# Nanobody designs against a Hyphomicrobiales helix-turn-helix protein

Target, a helix-turn-helix protein from Hyphomicrobiales: MAGVNVVLGAQLKAARALAGWSQGDLAERSGVGRSTIRNFEAGQSTPQLANLQTLQRTLEAAGVEFTNGDAPGVRYLGPPRDTTA

Starting nanobody, numbered sequentially along the chain: QVQLQESGGGLVQAGGSLRLSCKASGILFRLYLTTWYRQAPGKERELVALIAKDGNAQTVDSVKGRFTISRDNVQNTVYLEMNNLKPEDTAVYYCNAGRQNSLPAYWGQGTQVTVSS

All structures and binding effects described here were computed, and none was measured.

## Design 1: Q100S and L103P

In CDR3 of the starting nanobody, the first template, Q100 hydrogen-bonded to the backbone of target G9 and G43, while L103 grazed target L8 and P72. Predicted binding was essentially unchanged by Q100S with L103P. The variant could not be placed reliably on the target, leaving the result unexplained, and the template stayed.

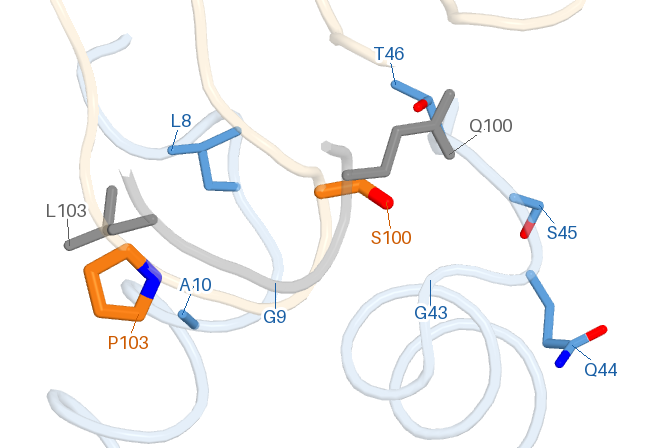
Q100S and L103P near target L8, G9 and G43, with old side chains in gray, new ones in orange and target residues in blue. Throughout, dashed lines are the polar contacts of just the one model drawn; only those that persist from model to model count as bonds in the text.

## Design 2: S102H and L103I

S102H and L103I altered neighboring CDR3 residues that both brushed target L8, with L103 also near P72. The pair was predicted to be neutral and was not kept. I103 settled against target A10 and H102 remained peripheral, while binder Q100 lost its hydrogen bond to target G43. The gain and loss may have canceled.

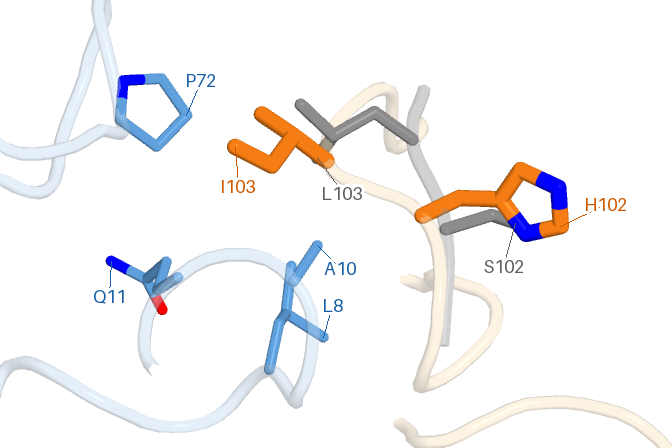
S102H and L103I beside target L8, A10, Q11 and P72.

## Design 3: L50Q and A52E

L50Q and A52E fell in CDR2, where L50 rested on target T46 and L49, and A52 just reached T46. This design ranked lower than the template and yielded no dependable pose. Replacing a packed leucine with an amide, or putting a charge nearby, may have disturbed a largely nonpolar contact.

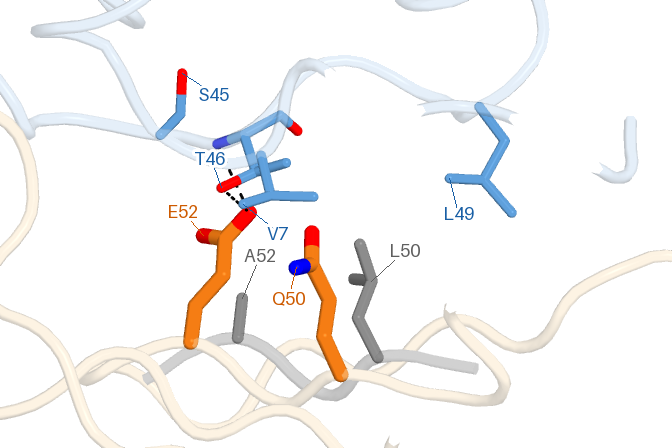
L50Q and A52E with target V7, S45, T46 and L49.

## Design 4: L33D and S102T

Before L33D and S102T, L33 in CDR1 lightly contacted target V7, L8 and T46, and S102 skimmed L8. Together the mutations reduced predicted binding and were dropped. The pose was uncertain, but aspartate seems the likelier cause, since a carboxylate is costly to desolvate beside valine and leucine.

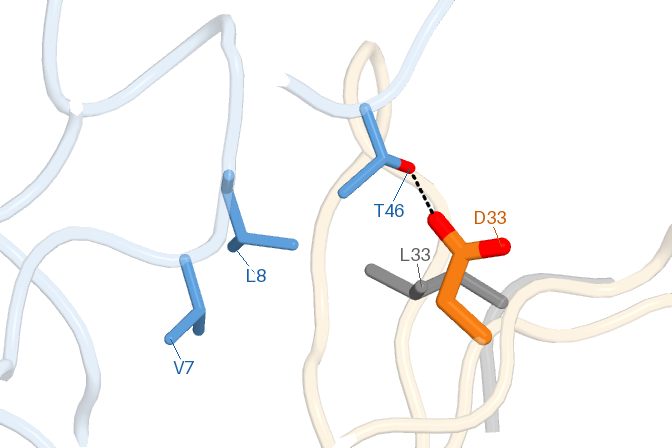
L33D near target V7, L8 and T46.

## Design 5: L33I and N56S

L33I revisited the residue bordering target V7, L8 and T46, while N56S changed a CDR2 residue with no persistent contact. The design ranked level with the template, which was retained. I33 kept the same light contacts, suggesting that another aliphatic side chain fitted here, and S56 stayed clear of the target. Contacts from binder R45, L47 and Q100 were lost without evident cost.

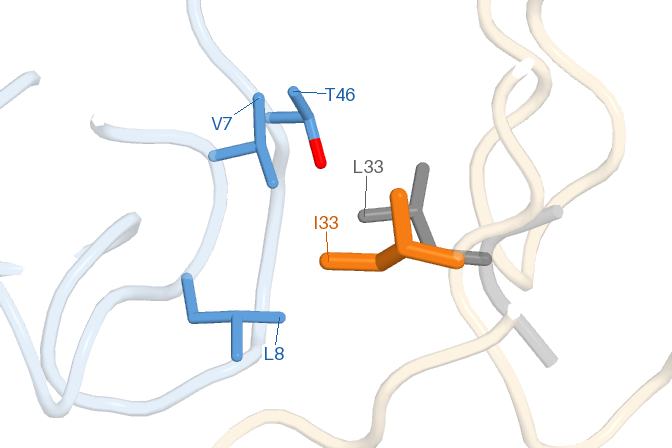
L33I facing target V7, L8 and T46.

## Design 6: N101T and P104L

N101T replaced a CDR3 residue lying against target G43, and P104L replaced one that made no lasting contact. Predicted binding improved, and this design became the template.

T101 lightly touched target A10, E41, A42 and G43, while L104 still had no partner. Binder L103 now packed against target Q11, although Q100 lost its hydrogen bond to G43. Removing the proline or adding a branched threonine may have reshaped CDR3 to suit the helical surface, but their effects could not be separated.

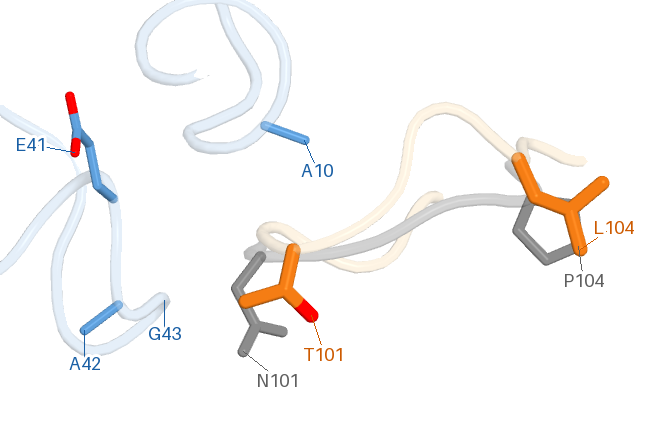
N101T and P104L with target A10, E41, A42 and G43.

## Design 7: D54T and Q58N

D54T and Q58N both lay in CDR2. D54 had no regular partner, whereas Q58 hydrogen-bonded to the backbone of target P47 and L49 and lay against Q48 and L49. The pair was predicted to be strongly deleterious and was discarded. No reliable pose emerged. Asparagine keeps the amide but is one methylene shorter, so it plausibly fell short of the target backbone.

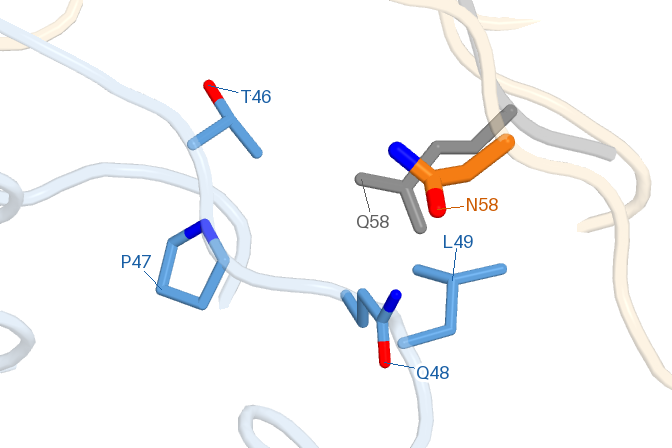
Q58N beside target T46, P47, Q48 and L49.

## Design 8: D54S and T59S

D54S and T59S put serines at CDR2 positions that had little contact, only T59 grazing target L49. Predicted binding was about the same, so the template stood. The serines reproduced the old contact pattern, suggesting that neither original side chain contributed much. This tolerance at position 54 also pointed toward Q58N as the problem in design 7.

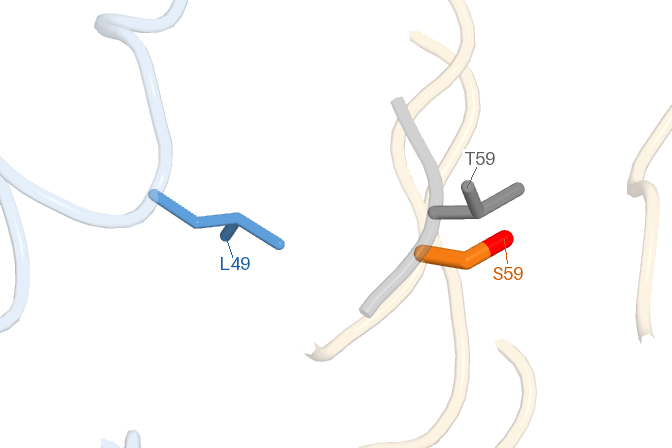
T59S next to target L49.

## Design 9: A52H and S102R

A52H enlarged a CDR2 residue that only brushed target T46, and S102R enlarged a CDR3 residue at the edge of target L8 and A10. The design ranked much higher and took over as the template.

H52 hydrogen-bonded to the backbone of target G43 and packed against S45 and T46, while R102 remained marginal. Binder T101 and A105 gained packing on target A42 and P72, respectively, and Q100 gave up a hydrogen bond to target S45. Histidine was the more likely source of the gain, since its ring could fill space left by alanine while offering a polar group to the loop backbone. A contribution from arginine could not be excluded.

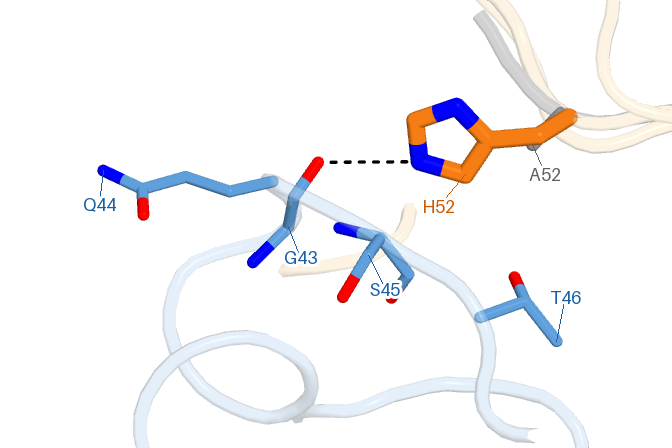
A52H at the target loop formed by G43, Q44, S45 and T46.

## Design 10: L103M and A105M

In CDR3, L103 sat against target A10 and Q11, and A105 against P72. Introducing L103M and A105M was predicted to be neutral, and neither was carried forward. M103 kept leucine's contacts and added target P72 and G73, while M105 extended to L8 and N68. Framework residues Y37 and W107 also gained hydrogen bonds to target N68. The cost of ordering flexible methionines may have offset the broader interface.

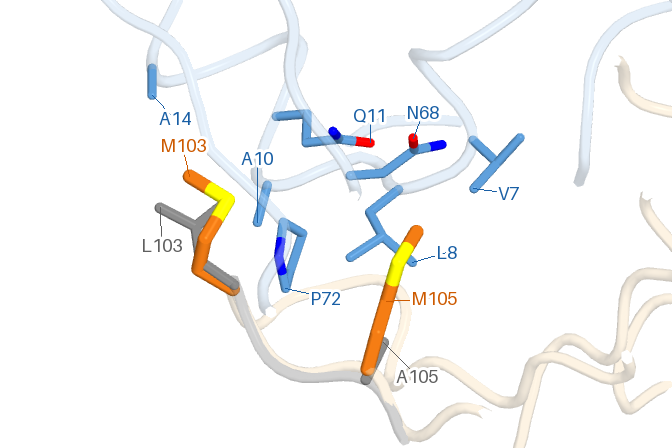
L103M and A105M among target L8, A10, Q11, N68 and P72.

## Design 11: D54H and L103T

D54H changed a residue that now skimmed target Q44, and L103T shortened the leucine resting on target A10 and Q11. Predicted binding fell sharply, leaving the template in place. H54 packed against target Q44 and hydrogen-bonded to its backbone, but T103 lost Q11, and binder L50 lost target L49. Threonine was perhaps too small and polar to cover the helix, though histidine could also have displaced CDR2.

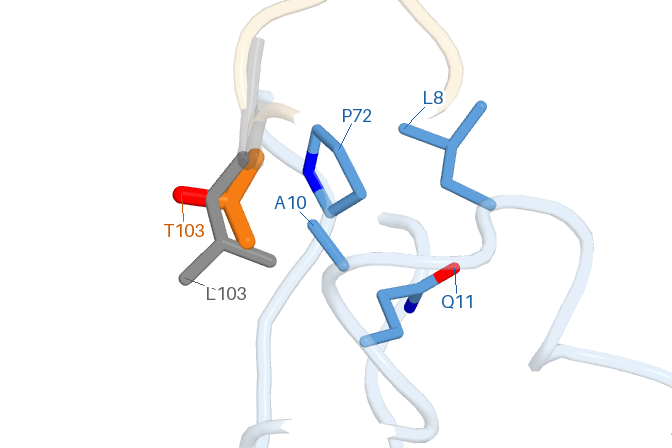
L103T near target L8, A10, Q11 and P72.

## Design 12: D54N and R99K

D54N removed a charge at the edge of target Q44, while R99K exchanged basic residues where CDR3 grazed target L8. The combination was predicted to be beneficial and became the template.

N54 hydrogen-bonded to the backbone of target Q44, and K99 kept the same faint contact. Unlike aspartate, asparagine can donate a hydrogen bond to a carbonyl, which may explain the gain. However, K99 was never tested alone, and design 11 had ranked much lower despite a similar bond.

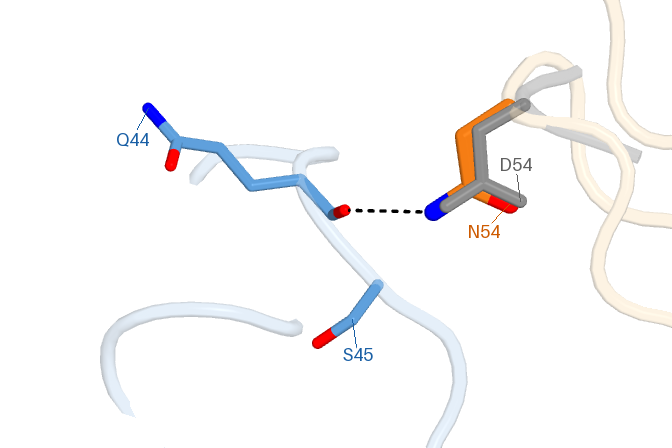
D54N beside target Q44 and S45.

## Design 13: L103W and A105I

L103W and A105I added bulk where L103 met target A10 and Q11 and A105 met P72. This design ranked far below the template and was set aside.

W103 additionally reached target A14, G73 and V74 and hydrogen-bonded to the backbone of P72, while I105 added L8. Other contacts appeared too, but binder H52 lost its packing on target T46, and W107 on D70. These side chains, less adaptable than the methionines of design 10, may have pushed the nanobody out of its preferred seating.

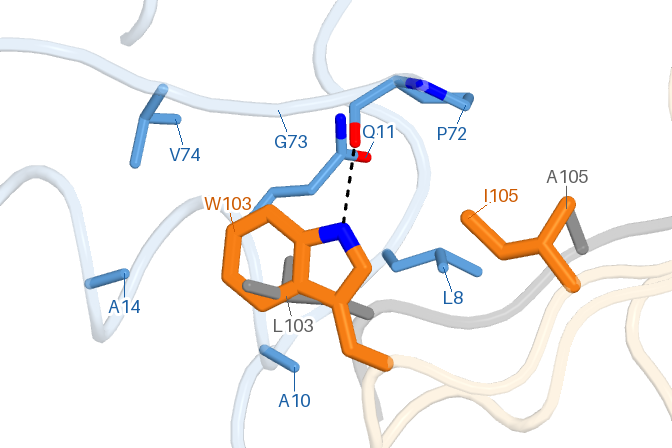
L103W and A105I with target L8, A10, Q11, A14 and P72 to V74.

## Design 14: K53N and Q100L

K53N and Q100L affected residues that shared target G43. K53 in CDR2 grazed it, while Q100 packed against it and formed main-chain hydrogen bonds with target G9 and A10. Predicted binding was reduced, and the template was kept. N53 lost contact, and L100 retained only the bond to G9. Binder L33 gained packing on target L8, which apparently did not make up for the lost contacts at A10 and G43.

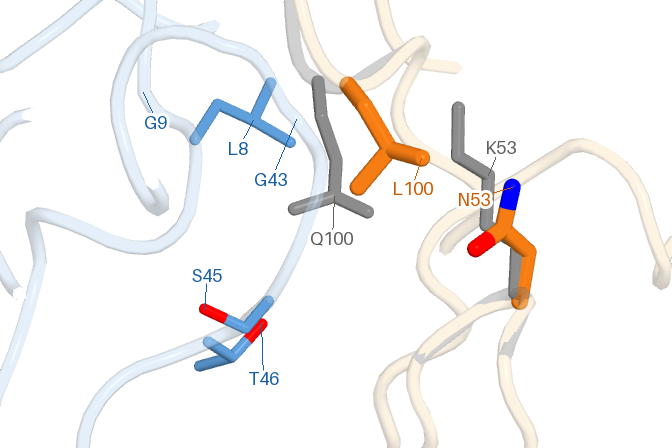
K53N and Q100L near target G9, G43, S45 and T46.

## Design 15: Q58R and T101L

Q58R replaced the amide bonded to the backbone of target P47 and L49, and T101L replaced the threonine lying on target A42. The pair was predicted to be highly deleterious and was not adopted. Its pose was unreliable. Arginine's side chain is longer than glutamine's and cannot accept hydrogen bonds, so poor matching at position 58 could explain both this result and design 7. Leucine might also have crowded target A42.

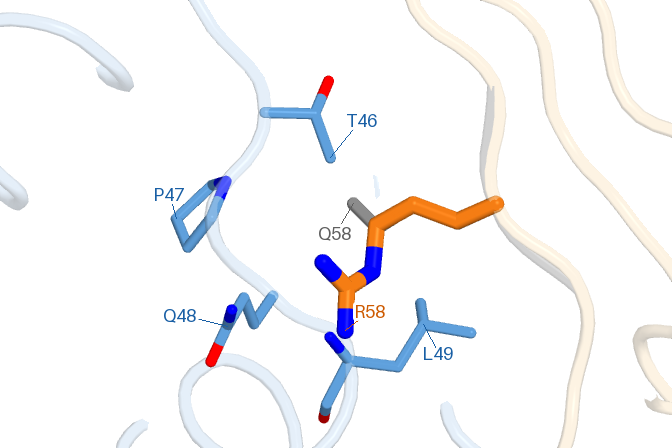
Q58R laid onto the template's pose beside target T46, P47, Q48 and L49.

## Design 16: R102S and L103E

R102S restored the starting residue at a position bordering target L8 and A10, while L103E put a charge where leucine covered target A10 and Q11. A large drop in predicted binding followed, so the template remained. S102 kept the light contacts, but E103 left the helix and only brushed target P72 and G73. Binder H52 also lost a hydrogen bond to target S45, despite new contacts from L47 and Q100. Lost nonpolar packing seemed the likelier cause, though removing arginine may have contributed.

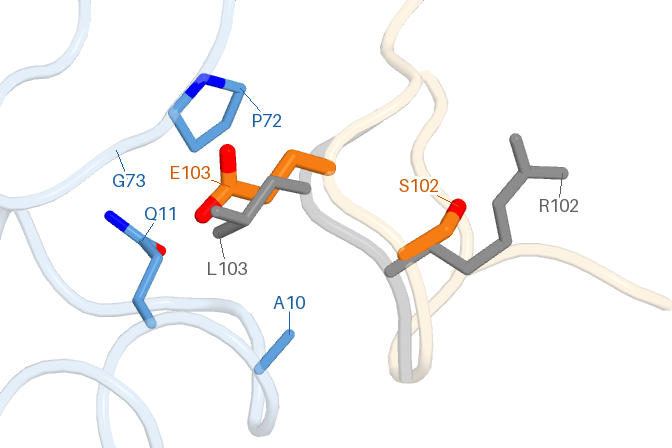
R102S and L103E with target A10, Q11, P72 and G73.

## Design 17: K53Q and Q100S

K53Q and Q100S changed the lysine that skimmed target G43 and the glutamine that packed on G43 while bonding through its main chain to G9 and A10. The design ranked much lower and did not replace the template.

S100 preserved the main-chain bonds, but neither new residue contacted target G43, and the pose shifted. Q100S had been part of a neutral pair in design 1, so either K53Q was responsible or glutamine mattered more in this template.

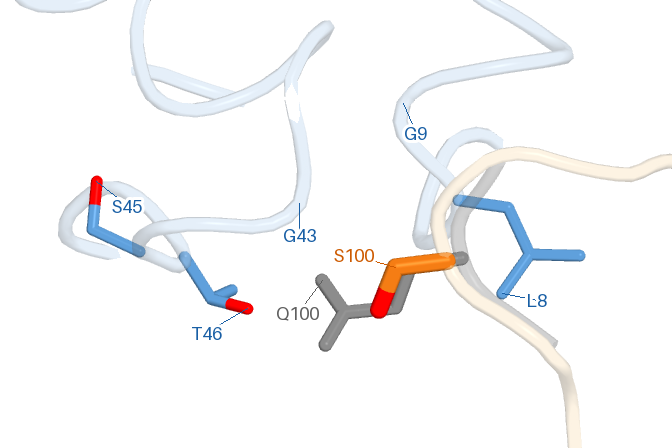
Q100S near target L8, G9, G43, S45 and T46.

## The resulting nanobody

Design 12 was the best overall, ranking far above the start with a confidently predicted interface. It carried N101T and P104L, A52H and S102R, and D54N and R99K.

Final sequence: QVQLQESGGGLVQAGGSLRLSCKASGILFRLYLTTWYRQAPGKERELVALIHKNGNAQTVDSVKGRFTISRDNVQNTVYLEMNNLKPEDTAVYYCNAGKQTRLLAYWGQGTQVTVSS

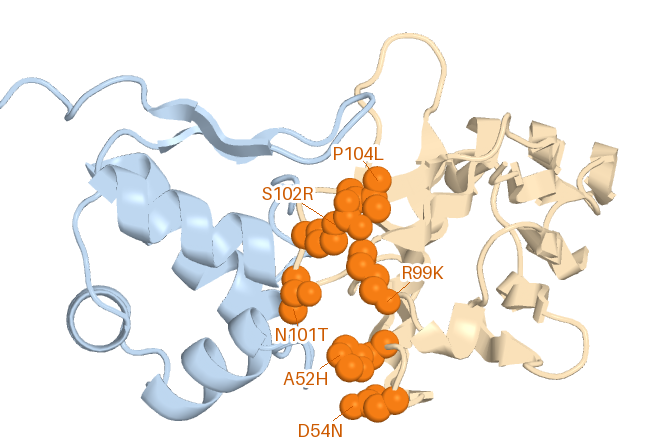
The final complex, with the target in pale blue, the binder in pale orange and side chains that differ from the start as orange spheres.

## What the predictions favor for this target

The predictions favored polar CDR2 side chains able to reach the target backbone from G43 to L49. Binder H52 bonded to target G43 and S45, N54 to Q44, and Q58 to P47 and L49. Both designs that replaced Q58 ranked far lower. Nonpolar support came from binder L33 on target V7, L50 on T46 and framework L47 on V4 and L49, while framework W107 held target G69 and D70.

In CDR3, the favored arrangement had Q100 bonding through its main chain to target G9 and A10 while packing on G43, with a compact threonine at 101 against target A42. Position 103 suited a medium-sized hydrophobic residue over target A10 and Q11, and alanine sufficed at 105 against target P72.

Because mutations came in pairs, these assignments remain inferences. They argue against acidic residues at 33, 52 or 103, polar replacements for L50 or L103, rigid bulk at 103 and 105 together, and changes that cost K53 and Q100 their contact with target G43. Additional contacts alone did not ensure better predicted binding.